# Side-chain replacements in a minibinder against an ArsR family regulator

The target was an ArsR family transcriptional regulator from Thermoproteota.

Target sequence: MYVAGEEFIEKVASALASLTRLRILGLIFKEDVGIEDLAEKLNQSKANISTHVRRLEEANIVRAVYMPGHRGIKKLAKPMVKEIKILLSELAEEVEERMREAPLPPEENIQE

Starting binder sequence: SERDRAYDAAEEAVYKQINAILRRRARELGLEPGELEWEDFSPEDQEKIIALKDALDDAAEELVEEAEQQ

Structure prediction before any mutation:
């Protein structure tokens, strides 16, 4: 998957910036697992896993697959891509327009 | 935990609605519910099942956000 532009790069980078989500990715490449199995394997709540999987789906890194299961229809997360290529140099092509259209706010306090 | 119980309650409610769709569709096709494949559902039923699963994901995200605001 080729990733270019401020918005898409930020979305993909943010989705990958979680050890839990990286481990989810590792597990779904190895086997067909759903939310309940992921929660058990990672010692996380089902709500946390569901939210993590949604972050990956929103970034187009995983896709939902639906199949019959013991409790009706089961939702699985499947990997969409094996490799992500981030195209940084293309940021130069739009940066001045972006700065003009959506100036960054003053530096935020992350210690508060 | 209370968060796990809230998620499980939402999951159960969604599960009941999905099972109603499965049973109705199985009857329409003359199959047992366990014989259905995803492709046996109409696009309309597939969209409804997806919407129900999305609603559960919405509930999960809301529970996580509430905990992070504490």
């Amino acid at each position: 998957m080729y990733v270019a532009g401020e918005e898409f790069i930020e979305k993909v980078a943010s989705a990958l910036a979680s050890l839990t989500r990286l481990r989810i990715l590792g597990l779904i490449f190895k086997e067909d697992v759903g939310i309940e199995d992921l929660a058990e394997k990672l010692n996380q709540s089902k709500a946390n896993i569901s939210t993590h999987v949604r972050r990956l789906e929103e970034a187009n890194i995983v896709r939902a697959v639906y199949m019959p299961g013991h409790r009706g229809i089961k939702k699985l997360a499947k990997p969409m891509v094996k490799e992500i290529k981030i195209l940084l140099s293309e940021l130069a092509e739009e940066v001045e327009e972006r700065m003009r259209e959506a100036p960054l706010p003053p530096e935020e306090n992350i210690q508060e | 935990s209370e968060r796990d119980r809230a998620y499980d309650a939402a999951e159960e409610a969604v599960y009941k609605q999905i099972n109603a769709i499965l049973r109705r569709r199985a009857r329409e096709l003359g199959l047992e519910p366990g014989e259905l494949e995803w492709e046996d559902f109409s696009p309309e039923d597939q969209e409804k099942i997806i919407a129900l699963k999305d609603a559960l994901d919405d509930a999960a995200e809301e529970l996580v956000e509430e905990a992070e605001q504490q």

All structures here were predicted, and every binding outcome was computed from their interfaces rather than measured.

## 1. Leu22→Trp

Leu22, in the binder's first helix, rested against target Gly72 and Ile73. It would seem from the prediction that Leu22→Trp left affinity lower than in the incumbent, the best design so far. The mutant could not be placed reliably on the target. The large indole ring may have been too bulky here.

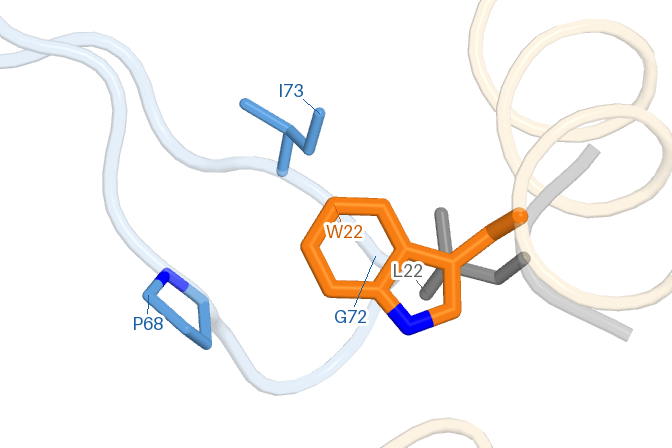
Leu22→Trp near target Pro68, Gly72 and Ile73, with the old side chain gray, the new one orange and target residues blue. Dashes in these pictures mark polar contacts in a single prediction; a bond that most other predictions lack is treated as absent in the text.

## 2. Asp58→Gln

Asp58, in the binder's second helix, formed a salt bridge with target Arg54. Here Asp58→Gln lowered predicted binding, and no dependable complex emerged. Glutamine is uncharged, and the starting interface may have relied on that attraction.

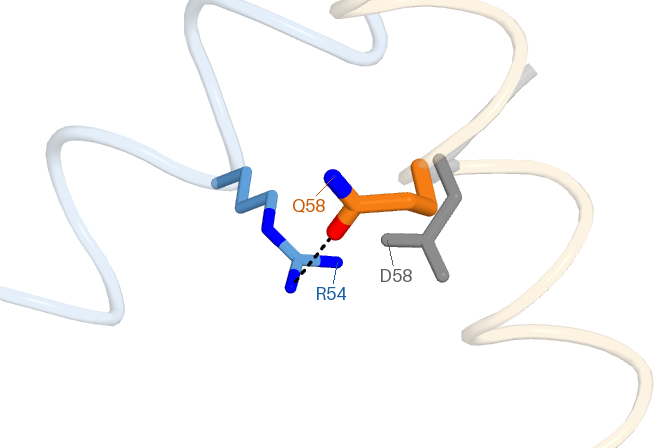
Asp58→Gln beside target Arg54.

## 3. Asn19→Phe and Ile50→Phe

Binder Asn19 grazed target Arg71 and Gly72, while Ile50, in the second helix, lay against target Tyr66. When both were replaced with phenylalanine, predicted binding declined sharply. The mutant's position was uncertain. Either ring could have crowded the interface, but their effects could not be separated.

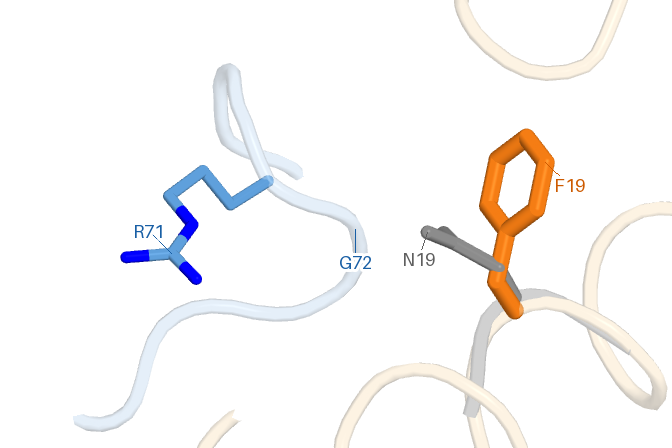
Asn19→Phe, overlaid on the earlier design's pose, with target Arg71 and Gly72.

## 4. Leu36→Val

Leu36, in the binder's connecting loop, only brushed target Pro68. It would seem that Leu36→Val left predicted affinity about where it was. Valine kept the same faint contact, suggesting that little depended on this side chain's length. The replacement was not kept.

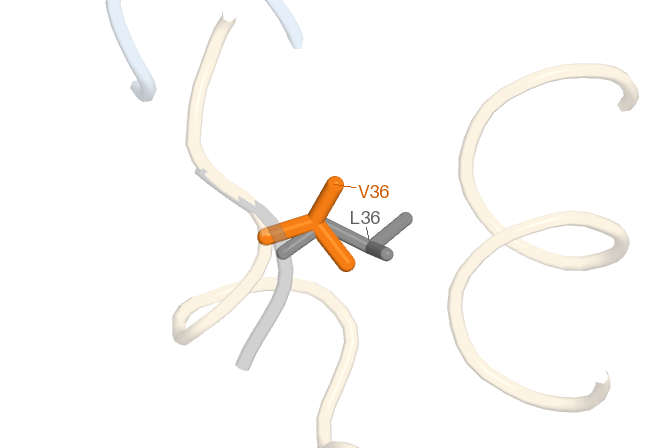
Leu36→Val, with no target residue close enough to draw.

## 5. Asp58→Glu and Glu61→Asp

Binder Asp58 and Glu61 each formed a salt bridge with target Arg54. Here lengthening the first to glutamate and shortening the second to aspartate lowered modelled binding. No trustworthy arrangement was found. Both charges survived, so the reach of one or both acids probably mattered.

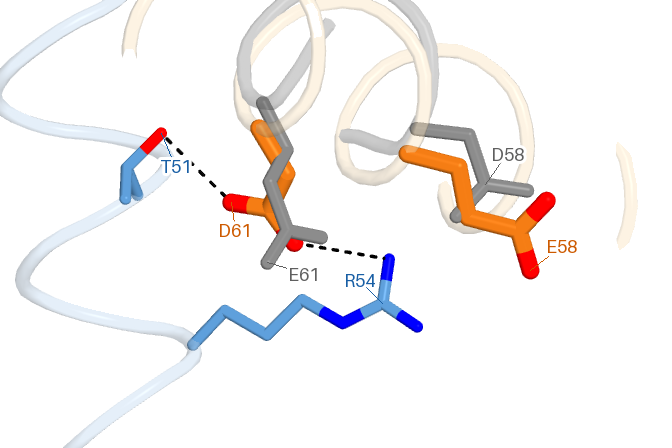
Asp58→Glu and Glu61→Asp near target Thr51 and Arg54.

## 6. Ile50→Ser

Binder Ile50 presented a branched hydrocarbon surface to target Tyr66. When Ile50→Ser was introduced into the incumbent, predicted binding fell steeply, and the binder had no well-defined placement. Small, polar serine probably could not cover the tyrosine ring as isoleucine had.

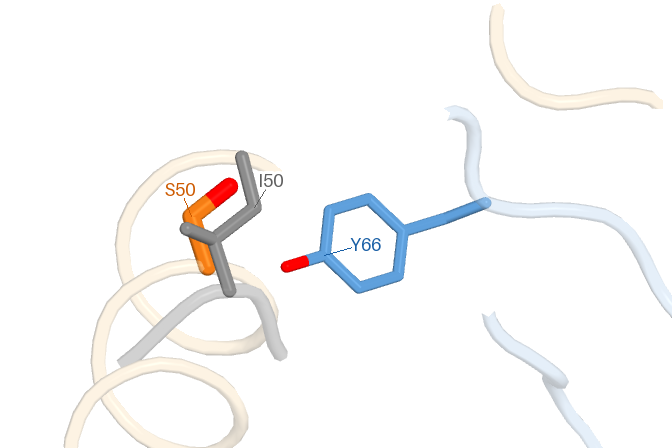
Ile50→Ser beside target Tyr66.

## 7. Tyr15→Trp and Glu61→Asp

Tyr15, in the binder's first helix, leaned on target Arg71, and binder Glu61 paired with target Arg54. It would seem that Tyr15→Trp with Glu61→Asp left computed affinity lower. The complex could not be modelled with confidence. Glu61→Asp had now appeared in two weaker mutants, casting suspicion on the shorter acid, though it was never tested alone.

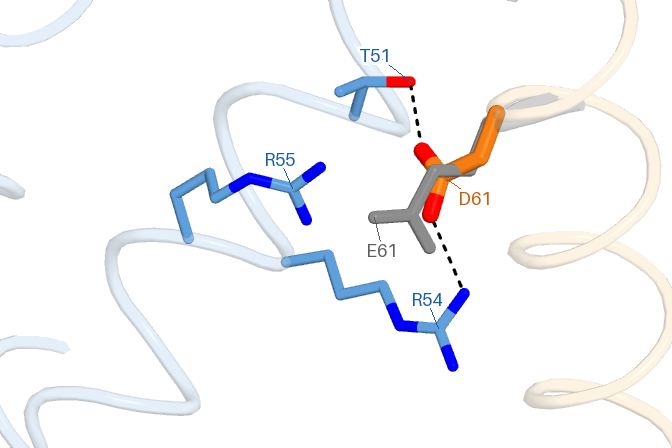
Glu61→Asp near target Thr51, Arg54 and Arg55.

## 8. Ile49→Leu

Ile49, in the binder's second helix, nestled against target Ile73. Here Ile49→Leu greatly lowered predicted binding and left the docking unresolved. The two residues are isomers with similar hydrophobicity, so the position of the branch may have been important, either against the target or within the binder.

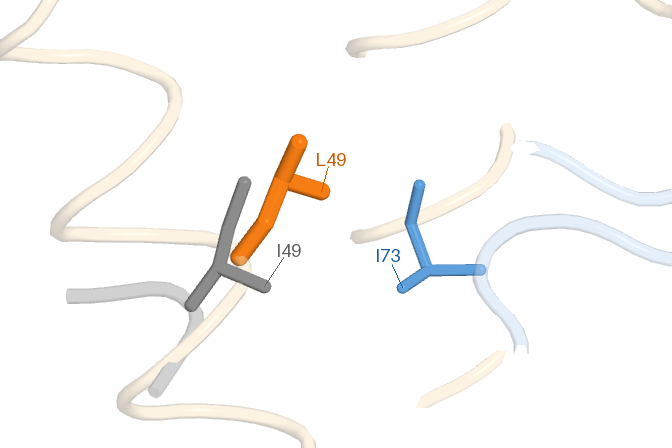
Ile49→Leu beside target Ile73.

## 9. Arg3→Gln and Ala60→Phe

Binder Arg3 skimmed target Ser45 and Asn48, and binder Ala60 sat against target Ala47. When Arg3→Gln and Ala60→Phe entered the incumbent together, expected binding declined markedly. No reliable complex was obtained. A phenyl ring in a space fitted to a methyl group was a plausible cause, although neither replacement was isolated.

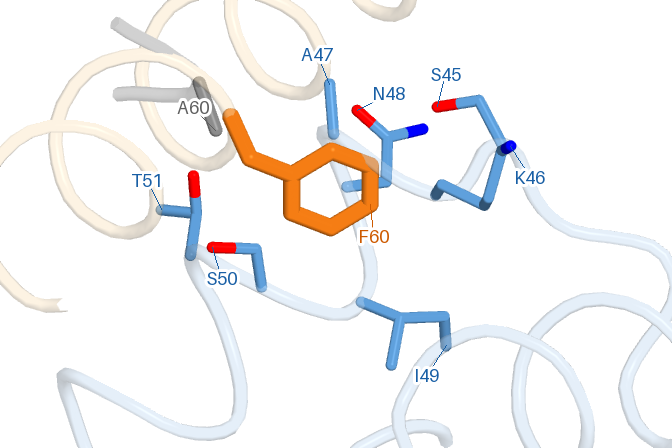
Ala60→Phe, overlaid on the earlier design's pose, with the target stretch from Ser45 to Thr51.

## 10. Arg3→Met

Arg3, near the start of the binder's first helix, had only glancing contact with target Ser45 and Asn48. It would seem that Arg3→Met left predicted affinity higher. Methionine settled against target Ala47, already flanked by binder Tyr7, Ala60 and Val64. A flexible nonpolar chain probably suited this patch better than a charged one. This mutant became the incumbent.

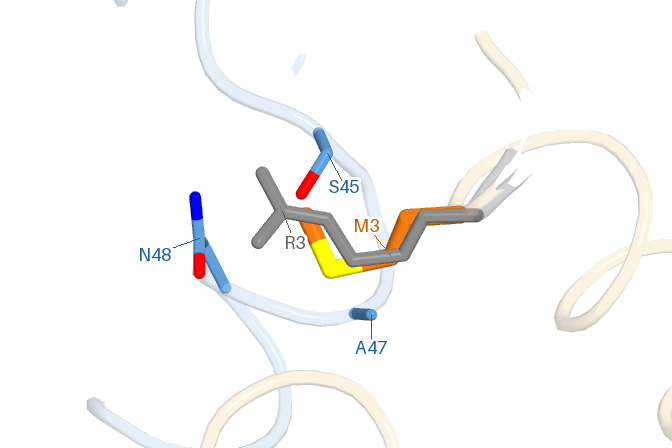
Arg3→Met near target Ser45, Ala47 and Asn48.

## 11. Lys53→Phe

Lys53, in the binder's second helix, lay along target Tyr66 and hydrogen-bonded to the backbone of target Ile73. Here Lys53→Phe raised predicted binding, and it was carried forward with Met3.

The ring contacted target Tyr66, Ile73, Lys74 and Lys75. Broader packing, and perhaps removal of a positive charge near the target's lysines, apparently outweighed the lost hydrogen bond. Binder Tyr15 now bonded to the Ile73 backbone instead, and binder Glu11 gained a salt bridge with target Arg71. Binder Leu22 and Ile49 lost their packing against Ile73.

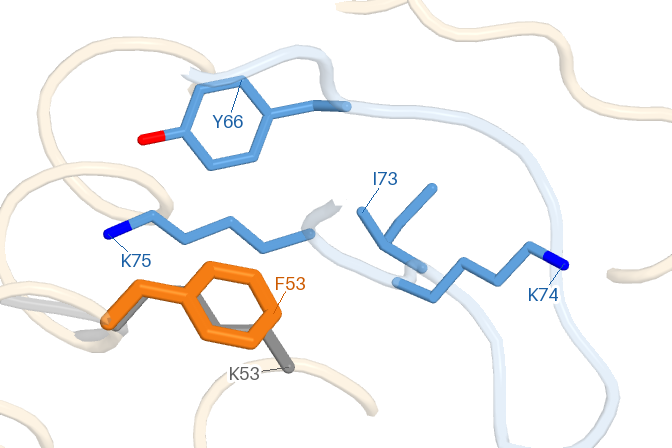
Lys53→Phe among target Tyr66, Ile73, Lys74 and Lys75.

## 12. Ile18→Leu and Leu22→Gln

In the binder's first helix, Ile18 touched target Ile73, and Leu22 now rested only on target Gly72. When Ile18→Leu and Leu22→Gln were introduced together, modelled binding improved, and both joined the incumbent.

Leu18 scarcely reached Ile73, but Gln22 lay against Gly72 and Ile73 and hydrogen-bonded to the backbone of target Gly69. Binder Phe41 met target Pro68, and Ile49 regained Ile73. The binder lost Glu11's bridge and Tyr15's packing with Arg71, along with Trp38's contact with Ile73. An amide suits exposed loop backbone and may explain the gain, but the credit belonged to the pair.

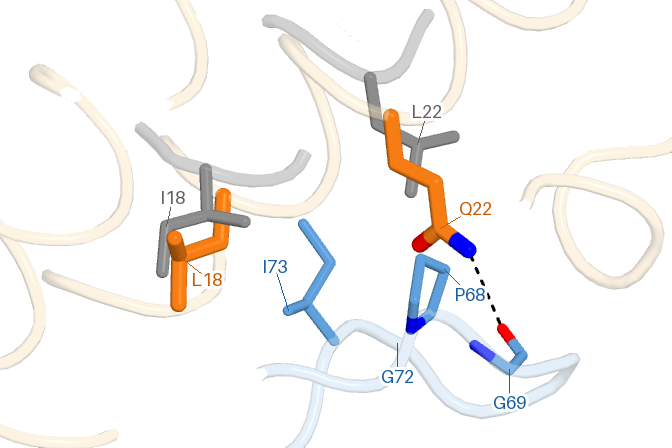
Ile18→Leu and Leu22→Gln near target Pro68, Gly69, Gly72 and Ile73.

## 13. Glu37→Lys

Glu37, in the binder's loop, made marginal contact with target Pro68. It would seem that Glu37→Lys left computed affinity essentially unchanged. Lysine was just as peripheral, which probably explained why reversing the charge mattered so little. The incumbent stayed.

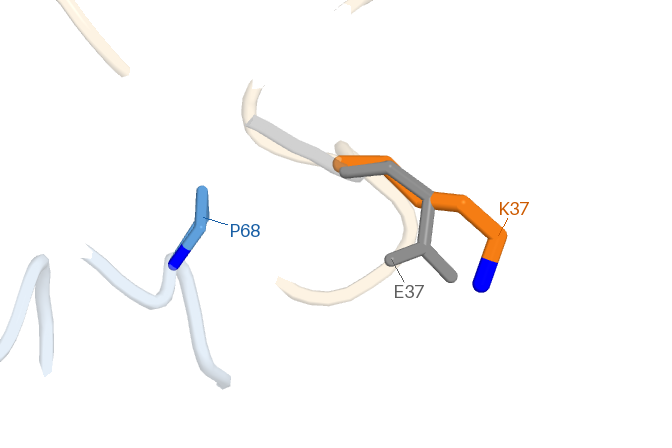
Glu37→Lys near target Pro68.

## 14. Gln22→Arg

Binder Gln22 hydrogen-bonded to the target's Gly69 backbone and touched Gly72 and Ile73. Here Gln22→Arg lowered predicted binding, so glutamine was retained.

Arginine kept only the Gly72 contact, while binder Phe41 lost target Pro68 and Ile49 lost target Ile73. Binder Glu11 and Glu12 formed salt bridges with target Arg71, and Tyr15 leaned on it again, yet these did not compensate. A close fit to the loop apparently counted for more than charge pairing with Arg71.

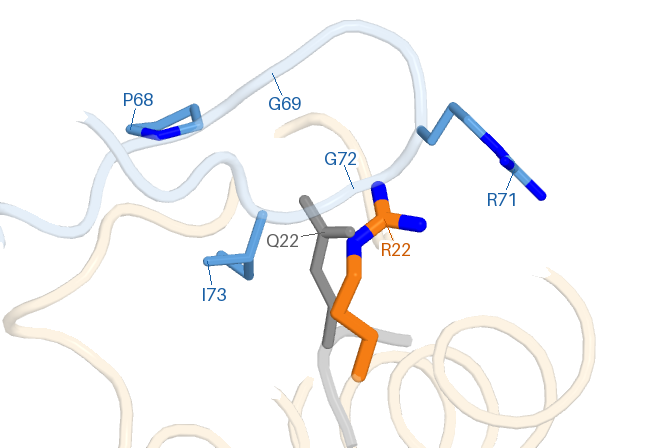
Gln22→Arg near target Pro68, Gly69, Arg71, Gly72 and Ile73.

## 15. Ala9→Glu

Ala9, in the binder's first helix, had no persistent contact with the target. When Ala9→Glu was introduced, expected binding held roughly steady. The glutamate found no partner either, so its charge presumably added little, and it was not adopted.

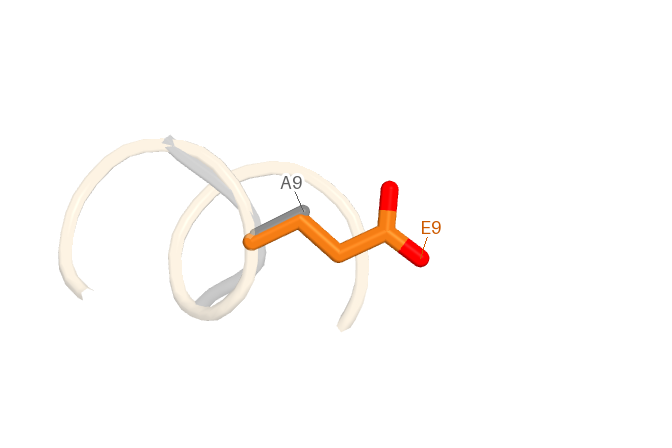
Ala9→Glu, with no target residue near enough to show.

## 16. Asp58→Gln

Binder Asp58 still formed its salt bridge with target Arg54. It would seem that Asp58→Gln, made in the current incumbent, left predicted affinity about where it was. Glutamine hydrogen-bonded to Arg54 instead. The same replacement had weakened the starting design's prediction, so the intervening changes may have made this charge dispensable. With no clear gain, Asp58 stayed.

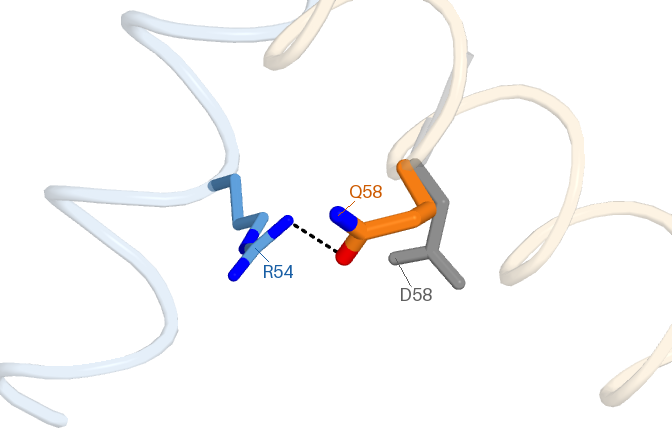
Asp58→Gln next to target Arg54.

## 17. Ala6→Glu and Ala9→Glu

Neither Ala6 nor Ala9, both in the binder's first helix, touched the target consistently. Here replacing both with glutamate kept modelled binding about level. Neither acid engaged the target, which probably explained the indifference. Binder Glu61 gained packing against target Thr51 and Arg54 without evident benefit, and the incumbent was unchanged.

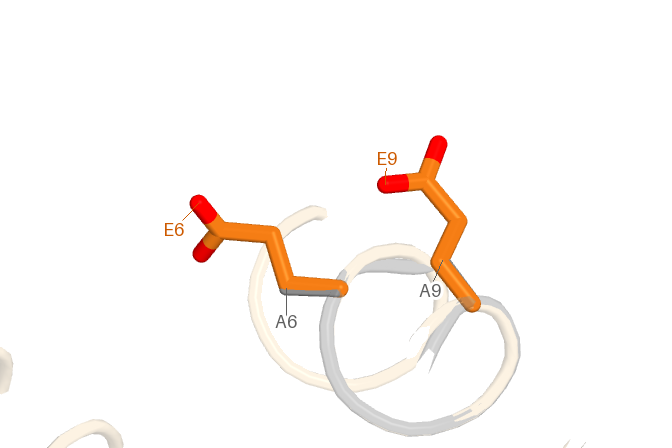
Ala6→Glu and Ala9→Glu, with no target residue within drawing range.

## 18. Val64→Ala

Val64, late in the binder's second helix, sat against target Ala47 and Asn48. When Val64→Ala was introduced, predicted binding declined. Alanine lost Ala47 and only grazed target Asn48 and Thr51, suggesting that valine's extra methyl groups had filled useful space. Val64 was kept.

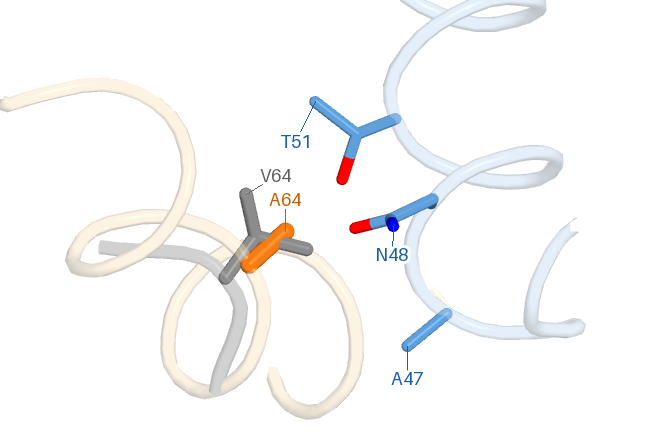
Val64→Ala near target Ala47, Asn48 and Thr51.

## The resulting design and the target's preferences

The best design was the twelfth mutant, carrying Arg3→Met, Ile18→Leu, Leu22→Gln and Lys53→Phe. Its interface was modelled with confidence, and its predicted binding was far better than at the start.

Final binder sequence: SEMDRAYDAAEEAVYKQLNAIQRRRARELGLEPGELEWEDFSPEDQEKIIALFDALDDAAEELVEEAEQQ

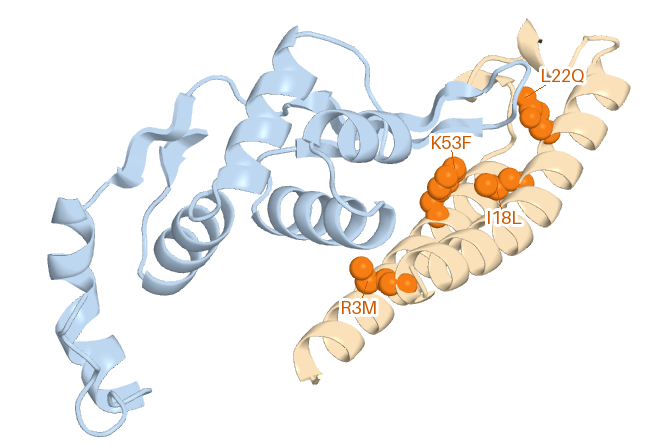
The whole final complex, with the target pale blue, the binder pale orange and side chains that differ from the start as orange spheres.

The predictions favored well-fitted nonpolar side chains in two regions. Around target Tyr66 and Ile73, these were binder Ile49, Ile50 and an aromatic ring at position 53, supported by Trp38 against Tyr66 and Phe41 against target Pro68. Around target Ala47, they were binder Met3, Tyr7, Val64 and probably a small residue at position 60.

The favored design also offered hydrogen bonds to the target's backbone, from Gln22 (introduced with Leu18) to Gly69 and from Tyr15 to Ile73. Its acids met the target's basic residues: Asp8 and Glu11 paired with Lys46, Asp57 with Lys75, Asp58 with Arg54, and Glu61 with Arg54 and Arg55. Of these, only positions 58 and 61 were varied. Glutamine sufficed at 58 only in the improved background, and glutamate looked the safer length at 61.

The predictions argued against tryptophan or arginine at binder position 22, leucine at 49, serine at 50 and alanine at 64. Larger rings at 15, 19, 50 and 60 were suspect, though tested only in pairs. The replacements tried at positions 6, 9, 36 and 37, which had little or no target contact, made little predicted difference.